Fitting an antibody to a bacterial XRE family regulator

A protein surface rich in charged side chains poses a chemical problem: those groups are comfortable in water, and a binder that covers them must compensate with hydrogen bonds, ion pairs or close packing. The site considered here, on a bacterial transcriptional regulator of the XRE family, mixed acidic, basic and nonpolar residues across helices and loops.

Target sequence: MDKSLLEKLAKRIKELRKKNGFTQDELAFRANIERSTLGNIETAQNDVTLTKVNQIAKAFDLTISDLLKF

Starting antibody Fv: VH: QVQLQQSGAELVRPGTSVKVSCKASGYTYTDYKIEWIKQRPGQGLEWIGVIRMGSGSANYNEKFRVKATLTADKSSSTAYMQLSSLTSDDSAVYFCARDKYIYWGQGTLVTVSA VL: DIVMTQAAPSVPVTPGESVSISCRSSKSLLGSDGNQRLFWFLQRPGQSPQVLIYRGSSRFSGVPDRFSGSGSGTAFTLRISRVEAEDVGVYYCMQDLEEPVTFGSGTRLEIK

Predicted starting complex, target first:
């Protein structure tokens, strides 16, 4: 598990969430994922599936490649 | 900046068909769902169904399965709802909605009159 | 189909006071993901519905904190404290646990 990669993803998601004014609850709702799953992603606790990364990108109205520009 | 723009009011006769459009703009991502909701004057809200813009696949409330046909034009980001065999019970405002009911169109009034 | 019941068709309120609006479902709205699959909407006169509450109790962004949702399972409440004139309209609950998506009949908030 590449902790550095997961930490970059977590930081990117937190920054975008703050910029959009979303709580974790609201981002999880928009992305159709569990609140606990988003919490784990934002603390870089576990690997994340590509499909969940794409769901989060869609919630920000971004492509997956745009989300991953870090 | 996200907008759903619906087609204008329709005055139609019983037994005919009408087609309502819902155009999405201000979106980067085009693979999404459009929900359709009916509201009769002074009445509550009824869910008609949902269409997935990417695939064109639709699911319907069984109550509307014969009445309504949902289609999509992905190139123009426009969803369509056709109502067939119109009766006075079909007179209503029809809404489209997107993103878990966060964004709503302005509504389209359909009036069925002899 | 899940039946959504709003027993009160209207509630009058004096500006500045609080009001509660009830919604009951014919089946538990607790999803397999642990979320209550219940929304509250406000439809102001001549407007489209707007979401106030999702997942039973979560306030949508930009919604004033005087709106709060509570309840679980089959019984839900929307509370509006310090009611203002702009709160006039019809309040609907909605479930998205199962298709068809179903709405309550609505509760009209009227200022005395």
């Amino acid at each position: 598990m590449d902790k550095s990669l997961l930490e970059k993803l977590a930081k990117r998601i937190k920054e975008l969430r703050k910029k959009n004014g979303f709580t974790q609850d609201e981002l999880a709702f928009r992305a159709n994922i569990e609140r606990s799953t988003l919490g784990n992603i934002e603390t870089a606790q576990n690997d994340v599936t590509l499909t969940k990364v794409n769901q989060i990108a869609k919630a920000f109205d971004l492509t997956i490649s745009d989300l991953l520009k870090f | 900046q996200v907008q759903l723009q619906q087609s204008g009011a329709e005055l139609v006769r019983p037994g005919t068909s009408v087609k309502v459009s819902c155009k999405a703009s201000g979106y980067t991502y085009t693979d999404y769902k459009i929900e359709w909701i009916k509201q009769r004057p002074g009445q509550g809200l009824e869910w008609i169904g949902v269409i997935r813009m990417g695939s064109g696949s639709a699911n319907y409330n069984e109550k509307f399965r014969v009445k309504a046909t949902l289609t999509a034009d992905k190139s123009s980001s426009t969803a369509y709802m056709q109502l067939s065999s119109l009766t006075s019970d079909d007179s209503a405002v029809y809404f489209c909605a997107r993103d878990k009911y966060i964004y709503w169109g302005q509504g389209t009034l359909v009036t069925v009159s002899a | 189909d899940i039946v959504m019941t709003q027993a009160a068709p209207s509630v009058p309120v004096t500006p500045g006071e609080s009001v509660s609006i009830s919604c009951r479902s014919s089946k538990s709205l607790l999803g397999s993901d642990g979320n209550q699959r219940l929304f509250w909407f406000l439809q102001r006169p001549g407007q489209s519905p707007q979401v106030l509450i999702y997942r039973g109790s979560s306030r949508f962004s930009g919604v004033p904190d005087r709106f709060s949702g509570s309840g679980s399972g089959t019984a839900f409440t929307l509370r509006i404290s310090r009611v203002e004139a702009e709160d006039v309209g019809v309040y609907y609950c909605m479930q998205d646990l199962e298709e068809p998506v179903t709405f309550g009949s609505g509760t009209r908030l009227e200022i005395k």

Residues are numbered sequentially along each chain, not by an antibody convention. All structures were computed, and every effect described reflects how a structure prediction model scored the interface, not a measurement. Each design added substitutions to the best one so far, the incumbent. The starting antibody could not be placed on the target with confidence.

Design 1 carried light-chain F60L, in CDR-L2, and predicted affinity rose sharply. A definite pose emerged, with Leu60 lying against target Glu26. The methylene groups of glutamate offer a small nonpolar surface, which leucine may have fitted better than a rigid ring did. This design became the incumbent.

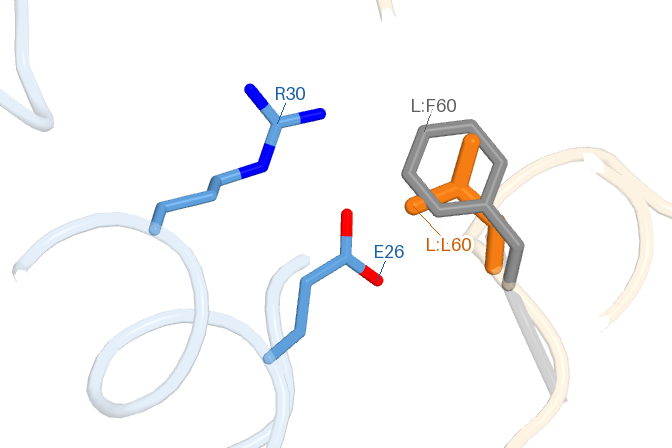
Light-chain F60L beside target Glu26 and Arg30, with the old side chain gray, the new one orange and target residues blue. Here and below, any dashes link polar atoms that lie close in one sampled model; the text counts only contacts that most of the models share.

Design 2 introduced heavy-chain Y27R, in CDR-H1, and ranked about level with the incumbent. Tyrosine had only grazed target Asp61, whereas arginine formed a salt bridge with it and a hydrogen bond to the backbone of target Lys58. Heavy-chain Asp31 also paired with that lysine, but heavy-chain Thr28 lost its hydrogen bonds and packing with target Asp61. Gains and losses apparently cancelled, and the substitution was not kept.

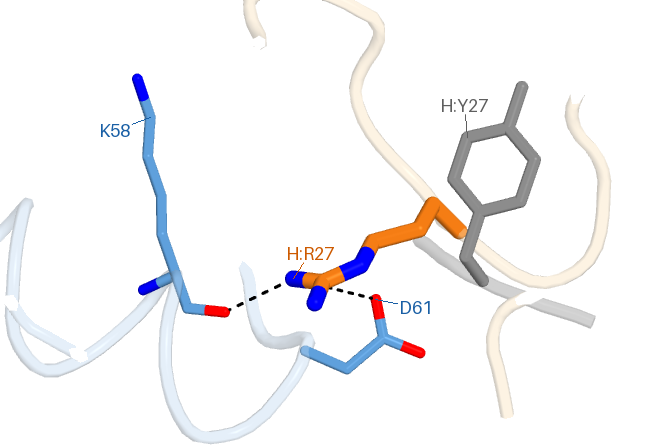
Heavy-chain Y27R with target Lys58 and Asp61.

Design 3 combined heavy-chain Y29F with light-chain Y54H and was far inferior by the score. No reliable pose remained. Heavy-chain Tyr29 had hydrogen-bonded to target Asn54, while light-chain Tyr54, a framework residue, had rested on target Glu26 and Phe29 and bonded to the Glu26 backbone. Both substitutions removed a phenolic hydroxyl, and either could have been responsible.

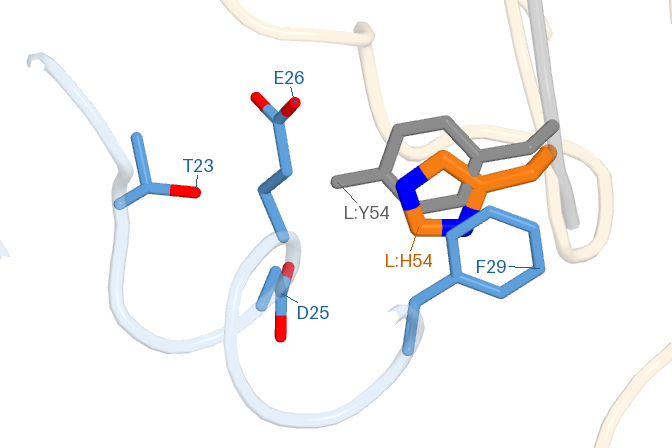
Light-chain Y54H with target Thr23, Asp25, Glu26 and Phe29.

With heavy-chain T28V and light-chain R55S, design 4 ranked higher. Valine gave up threonine's hydrogen bonds to target Asp61 and merely brushed target Thr63. Serine retained little of arginine's contact with target Phe29, but neighboring light-chain Tyr54 gained packing against target Asp25. The smaller residue may have let that tyrosine settle, although neither substitution was tested alone. Both passed into the new incumbent.

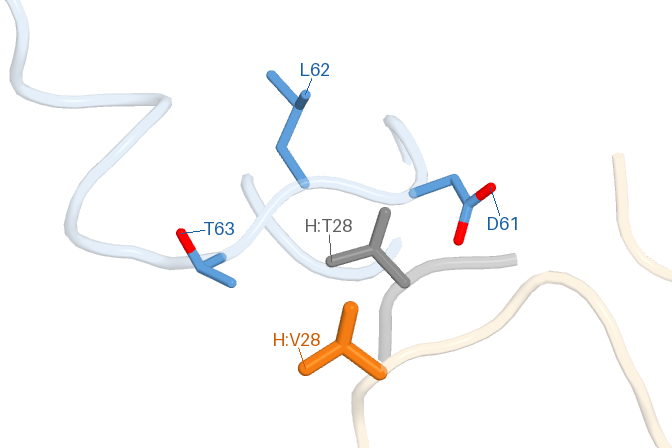
Heavy-chain T28V with target Asp61, Leu62 and Thr63.

Design 5 paired heavy-chain I102E with light-chain S55E, and predicted affinity fell steeply. The antibody no longer had a dependable placement. Ile102, in CDR-H3, had packed against target Phe29 and Arg30, and light-chain Ser55 had sat at the edge of the same ring. Burying carboxylates beside it probably cost more than any attraction to the arginine could repay.

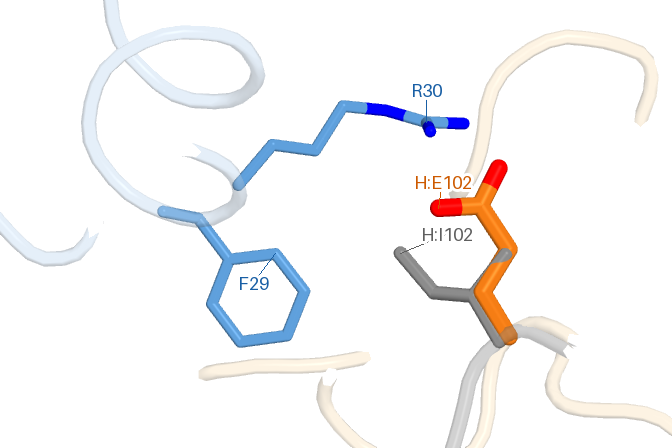
Heavy-chain I102E laid onto the earlier design's pose, with target Phe29 and Arg30.

Design 6, bearing light-chain F39I and S55R, ranked far lower. The restored arginine again lay against target Phe29, but isoleucine scarcely reached that ring, which Phe39 of CDR-L1 had packed against. Heavy-chain Val28 gained contact with target Leu62. Lost aromatic packing was a plausible cause, though the arginine may have contributed.

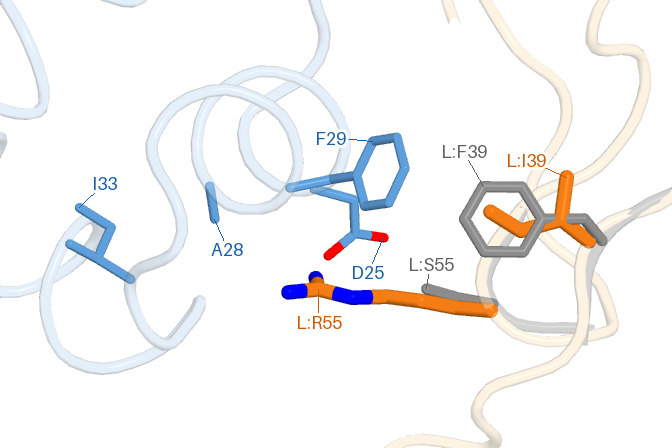
Light-chain S55R and F39I with target Asp25, Ala28, Phe29 and Ile33.

Light-chain R59K and S61M, in design 7, left predicted affinity essentially unchanged. Light-chain position 59 stayed at the fringe of target Glu26. Methionine lost serine's side-chain hydrogen bond to that glutamate, kept the backbone one, and reached target Gly21 and Phe22; heavy-chain Tyr29 added a backbone bond to target Asp61. The exchange appeared even, and the incumbent stood.

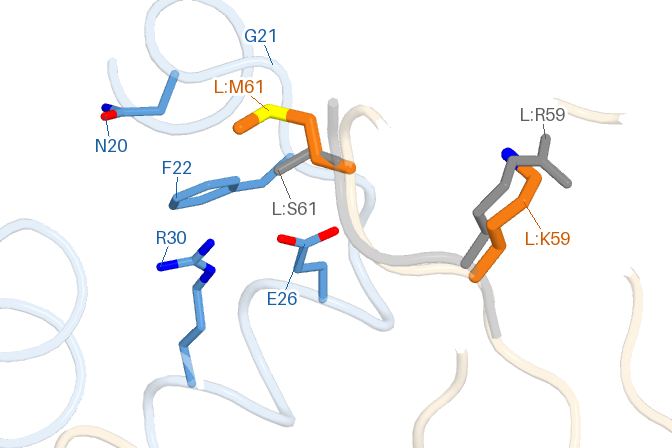
Light-chain S61M and R59K with target Asn20, Gly21, Phe22, Glu26 and Arg30.

Design 8 contained light-chain Y54L and S61G and proved far inferior by the score. Its pose was uncertain. Leucine could not reproduce the tyrosine's flat ring or its bond to the target Glu26 backbone, and glycine removed the serine hydroxyl that had also engaged Glu26. The two losses could not be separated.

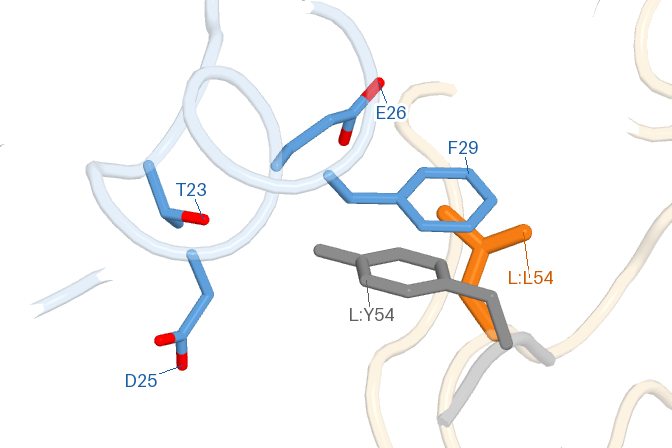
Light-chain Y54L superimposed on the earlier design's pose, with target Thr23, Asp25, Glu26 and Phe29.

In design 9, light-chain F39Y and Y54N lowered predicted affinity greatly. Both original rings had packed against target Phe29, and without them no convincing pose was found. Asparagine can donate hydrogen bonds but was probably too short to replace tyrosine, while the effect of the added hydroxyl at light-chain position 39 remained unknown.

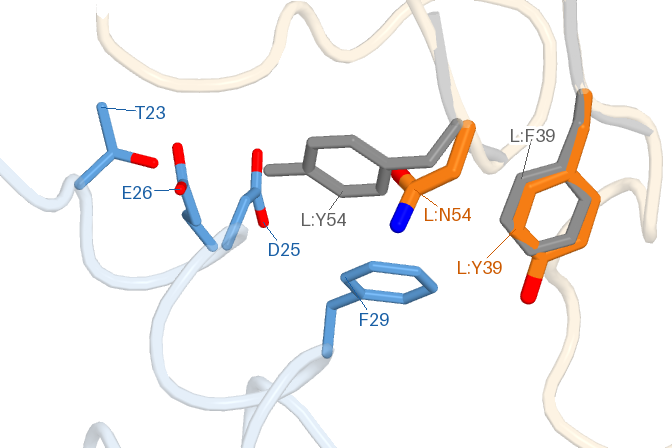
Light-chain Y54N and F39Y laid onto the earlier design's pose, with target Thr23, Asp25, Glu26 and Phe29.

Design 10 made the single substitution light-chain Y54T and ranked far lower, again without a trustworthy pose. This isolated the position. Tyrosine had spanned target Asp25, Glu26 and Phe29 while delivering its hydroxyl to the target backbone. Threonine also has a hydroxyl, so the result suggested that reach and ring surface mattered, beyond the functional group itself.

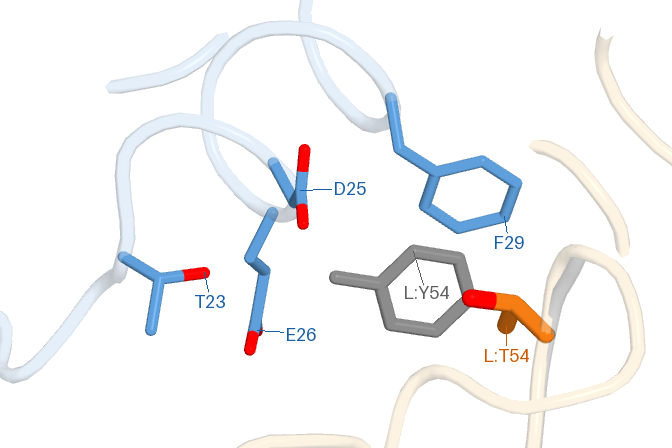
Light-chain Y54T placed on the earlier design's pose, with target Thr23, Asp25, Glu26 and Phe29.

Design 11 carried light-chain L60Y, and predicted affinity dropped sharply. Leucine's fit against target Glu26 gave way to an unresolved pose. Since phenylalanine had also fared poorly here, aromatic bulk was a likelier cause than the hydroxyl.

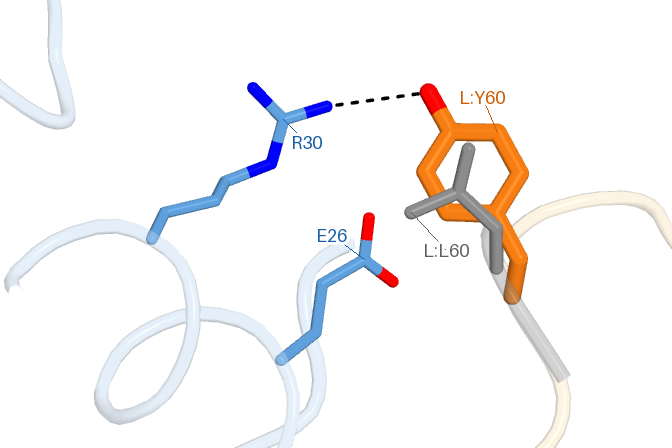
Light-chain L60Y with target Glu26 and Arg30.

Heavy-chain Y32D and light-chain Y54W made design 12 far inferior by the score. Aspartate formed a salt bridge with target Lys58, where tyrosine had made no steady contact. Tryptophan preserved the packing of light-chain Tyr54 but not its bond to the target Glu26 backbone. Light-chain Leu60 also lost contact with that glutamate, and heavy-chain Asp31 lost its backbone bond to target Lys58. An aromatic ring alone seemed insufficient, even alongside a new ion pair.

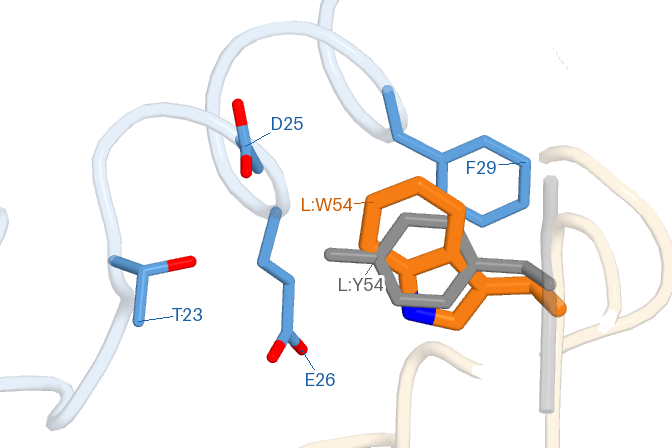
Light-chain Y54W with target Thr23, Asp25, Glu26 and Phe29.

Design 13 joined heavy-chain Y29M and K100R and ranked lower. Methionine kept only the packing on target Lys58, giving up tyrosine's contacts with target Asn54 and Leu62 through Ile64. Arginine stayed against target Phe29 but traded lysine's hydrogen bond to target Asn32 for one to the Phe29 backbone. A new bond from heavy-chain Tyr103 to target Arg30 evidently did not compensate.

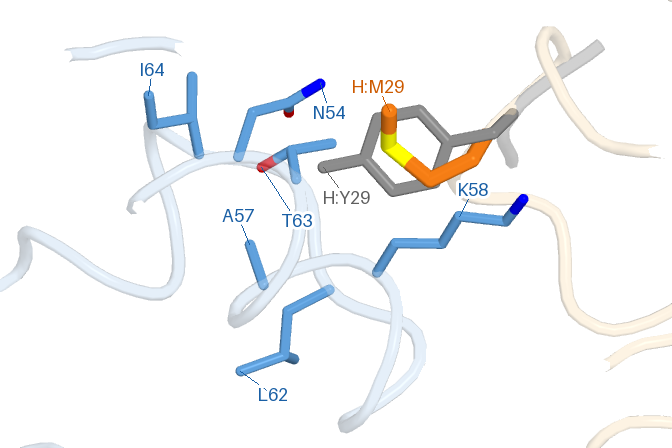
Heavy-chain Y29M with target Asn54, Ala57, Lys58, Leu62, Thr63 and Ile64.

With heavy-chain Y32S and Y103F, in design 14, predicted affinity fell. Serine made only glancing contact with target Lys58, and phenylalanine, like the tyrosine before it, hardly met target Arg30. These contacts explained little. The effect may have been indirect, since heavy-chain Asp31 lost its backbone bond to target Lys58 and light-chain Tyr54 its packing on target Asp25.

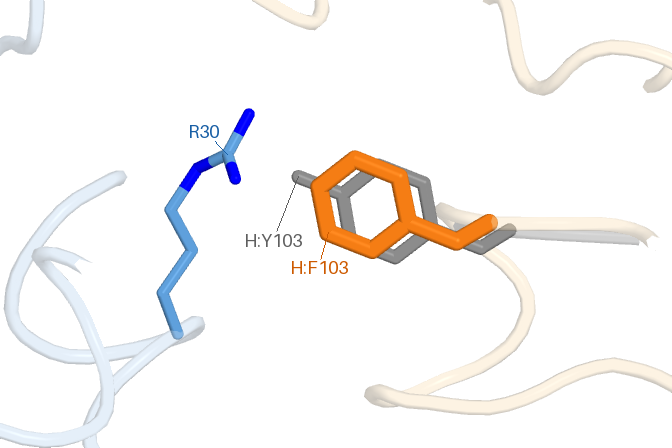
Heavy-chain Y103F with target Arg30.

Design 15 combined heavy-chain D99L with light-chain S55R and was inferior by the score. Leucine packed against target Arg30, where aspartate had made no lasting contact; heavy-chain Tyr103 bonded to the same residue, and light-chain Arg55 returned to target Phe29. Yet light-chain Tyr54 lost its packing on target Asp25. Added contacts were thus no guarantee of a higher rank.

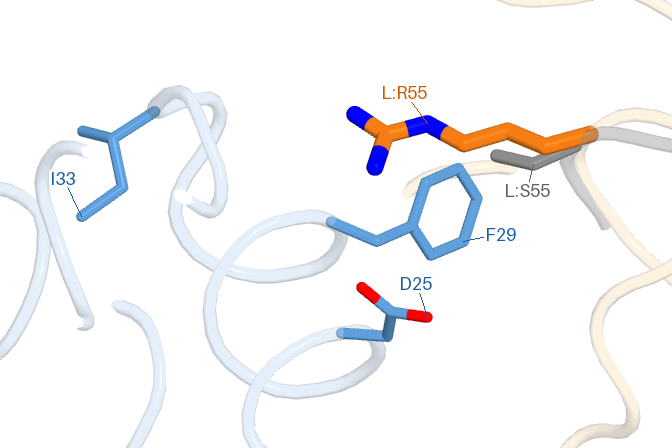
Light-chain S55R with target Asp25, Phe29 and Ile33.

Design 16, with heavy-chain D31S and light-chain L60F, ranked far lower. Serine lost the backbone bond that aspartate had made to target Lys58, although heavy-chain Tyr29 gained one to target Asp61. Phenylalanine still lay against target Glu26, so the contacts did not explain the size of the fall, but it agreed with the earlier preference for leucine.

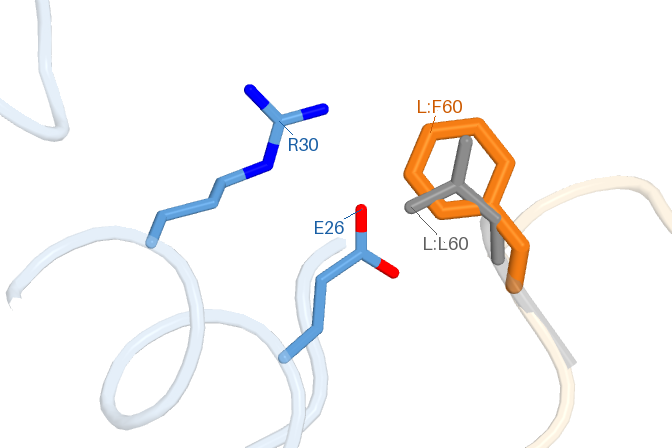
Light-chain L60F with target Glu26 and Arg30.

Design 17 introduced heavy-chain Y29S and light-chain S61R, and predicted affinity rose. Serine replaced tyrosine's broad contacts with a backbone bond to target Asp61, while heavy-chain Val28 gained packing on target Leu62. Arginine kept the backbone bond to target Glu26, stretched across target Gly21 and Phe22, and bonded to the target Asn20 backbone, despite the like charge of nearby target Arg30. Either substitution could have supplied the gain, and both were kept.

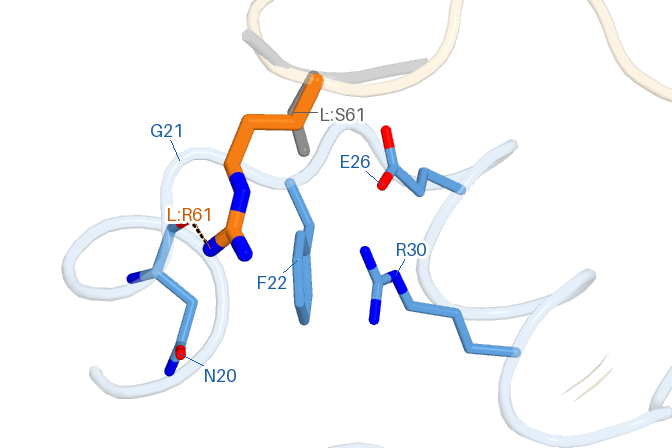
Light-chain S61R with target Asn20, Gly21, Phe22, Glu26 and Arg30.

Design 17 was the best overall and ranked far above the start, with a moderately confident predicted interface. It carried heavy-chain T28V and Y29S and light-chain R55S, F60L and S61R.

Final sequence: VH: QVQLQQSGAELVRPGTSVKVSCKASGYVSTDYKIEWIKQRPGQGLEWIGVIRMGSGSANYNEKFRVKATLTADKSSSTAYMQLSSLTSDDSAVYFCARDKYIYWGQGTLVTVSA VL: DIVMTQAAPSVPVTPGESVSISCRSSKSLLGSDGNQRLFWFLQRPGQSPQVLIYSGSSRLRGVPDRFSGSGSGTAFTLRISRVEAEDVGVYYCMQDLEEPVTFGSGTRLEIK

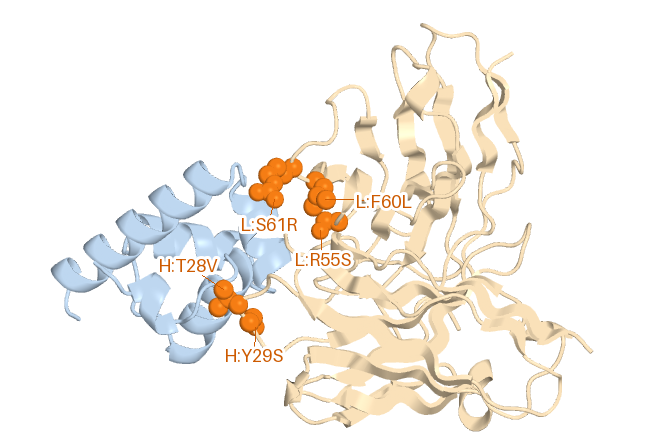
The whole final complex, with the target pale blue, the binder pale orange and side chains that differ from the start as orange spheres.

The predictions favored a binder built around the target helix bearing Asp25, Glu26, Phe29 and Arg30. The clearest preferences were tyrosine at light-chain position 54, supplying both a ring and a hydrogen bond, and leucine at light-chain position 60. Paired substitutions gave weaker support for aromatic light-chain Phe39, small light-chain Ser55, nonpolar heavy-chain Ile102, and heavy-chain Lys100 bonding to target Asn32. At the edges, the favored design laid the long light-chain Arg61 along target Asn20 to Phe22, set compact heavy-chain Val28 and Ser29 against target Asp61 through backbone bonds, and paired heavy-chain Asp31 with target Lys58. The predictions disfavored replacing light-chain Tyr54, aromatic rings at light-chain position 60 and, less certainly, carboxylates beside target Phe29; new salt bridges brought no benefit when established contacts were lost with them.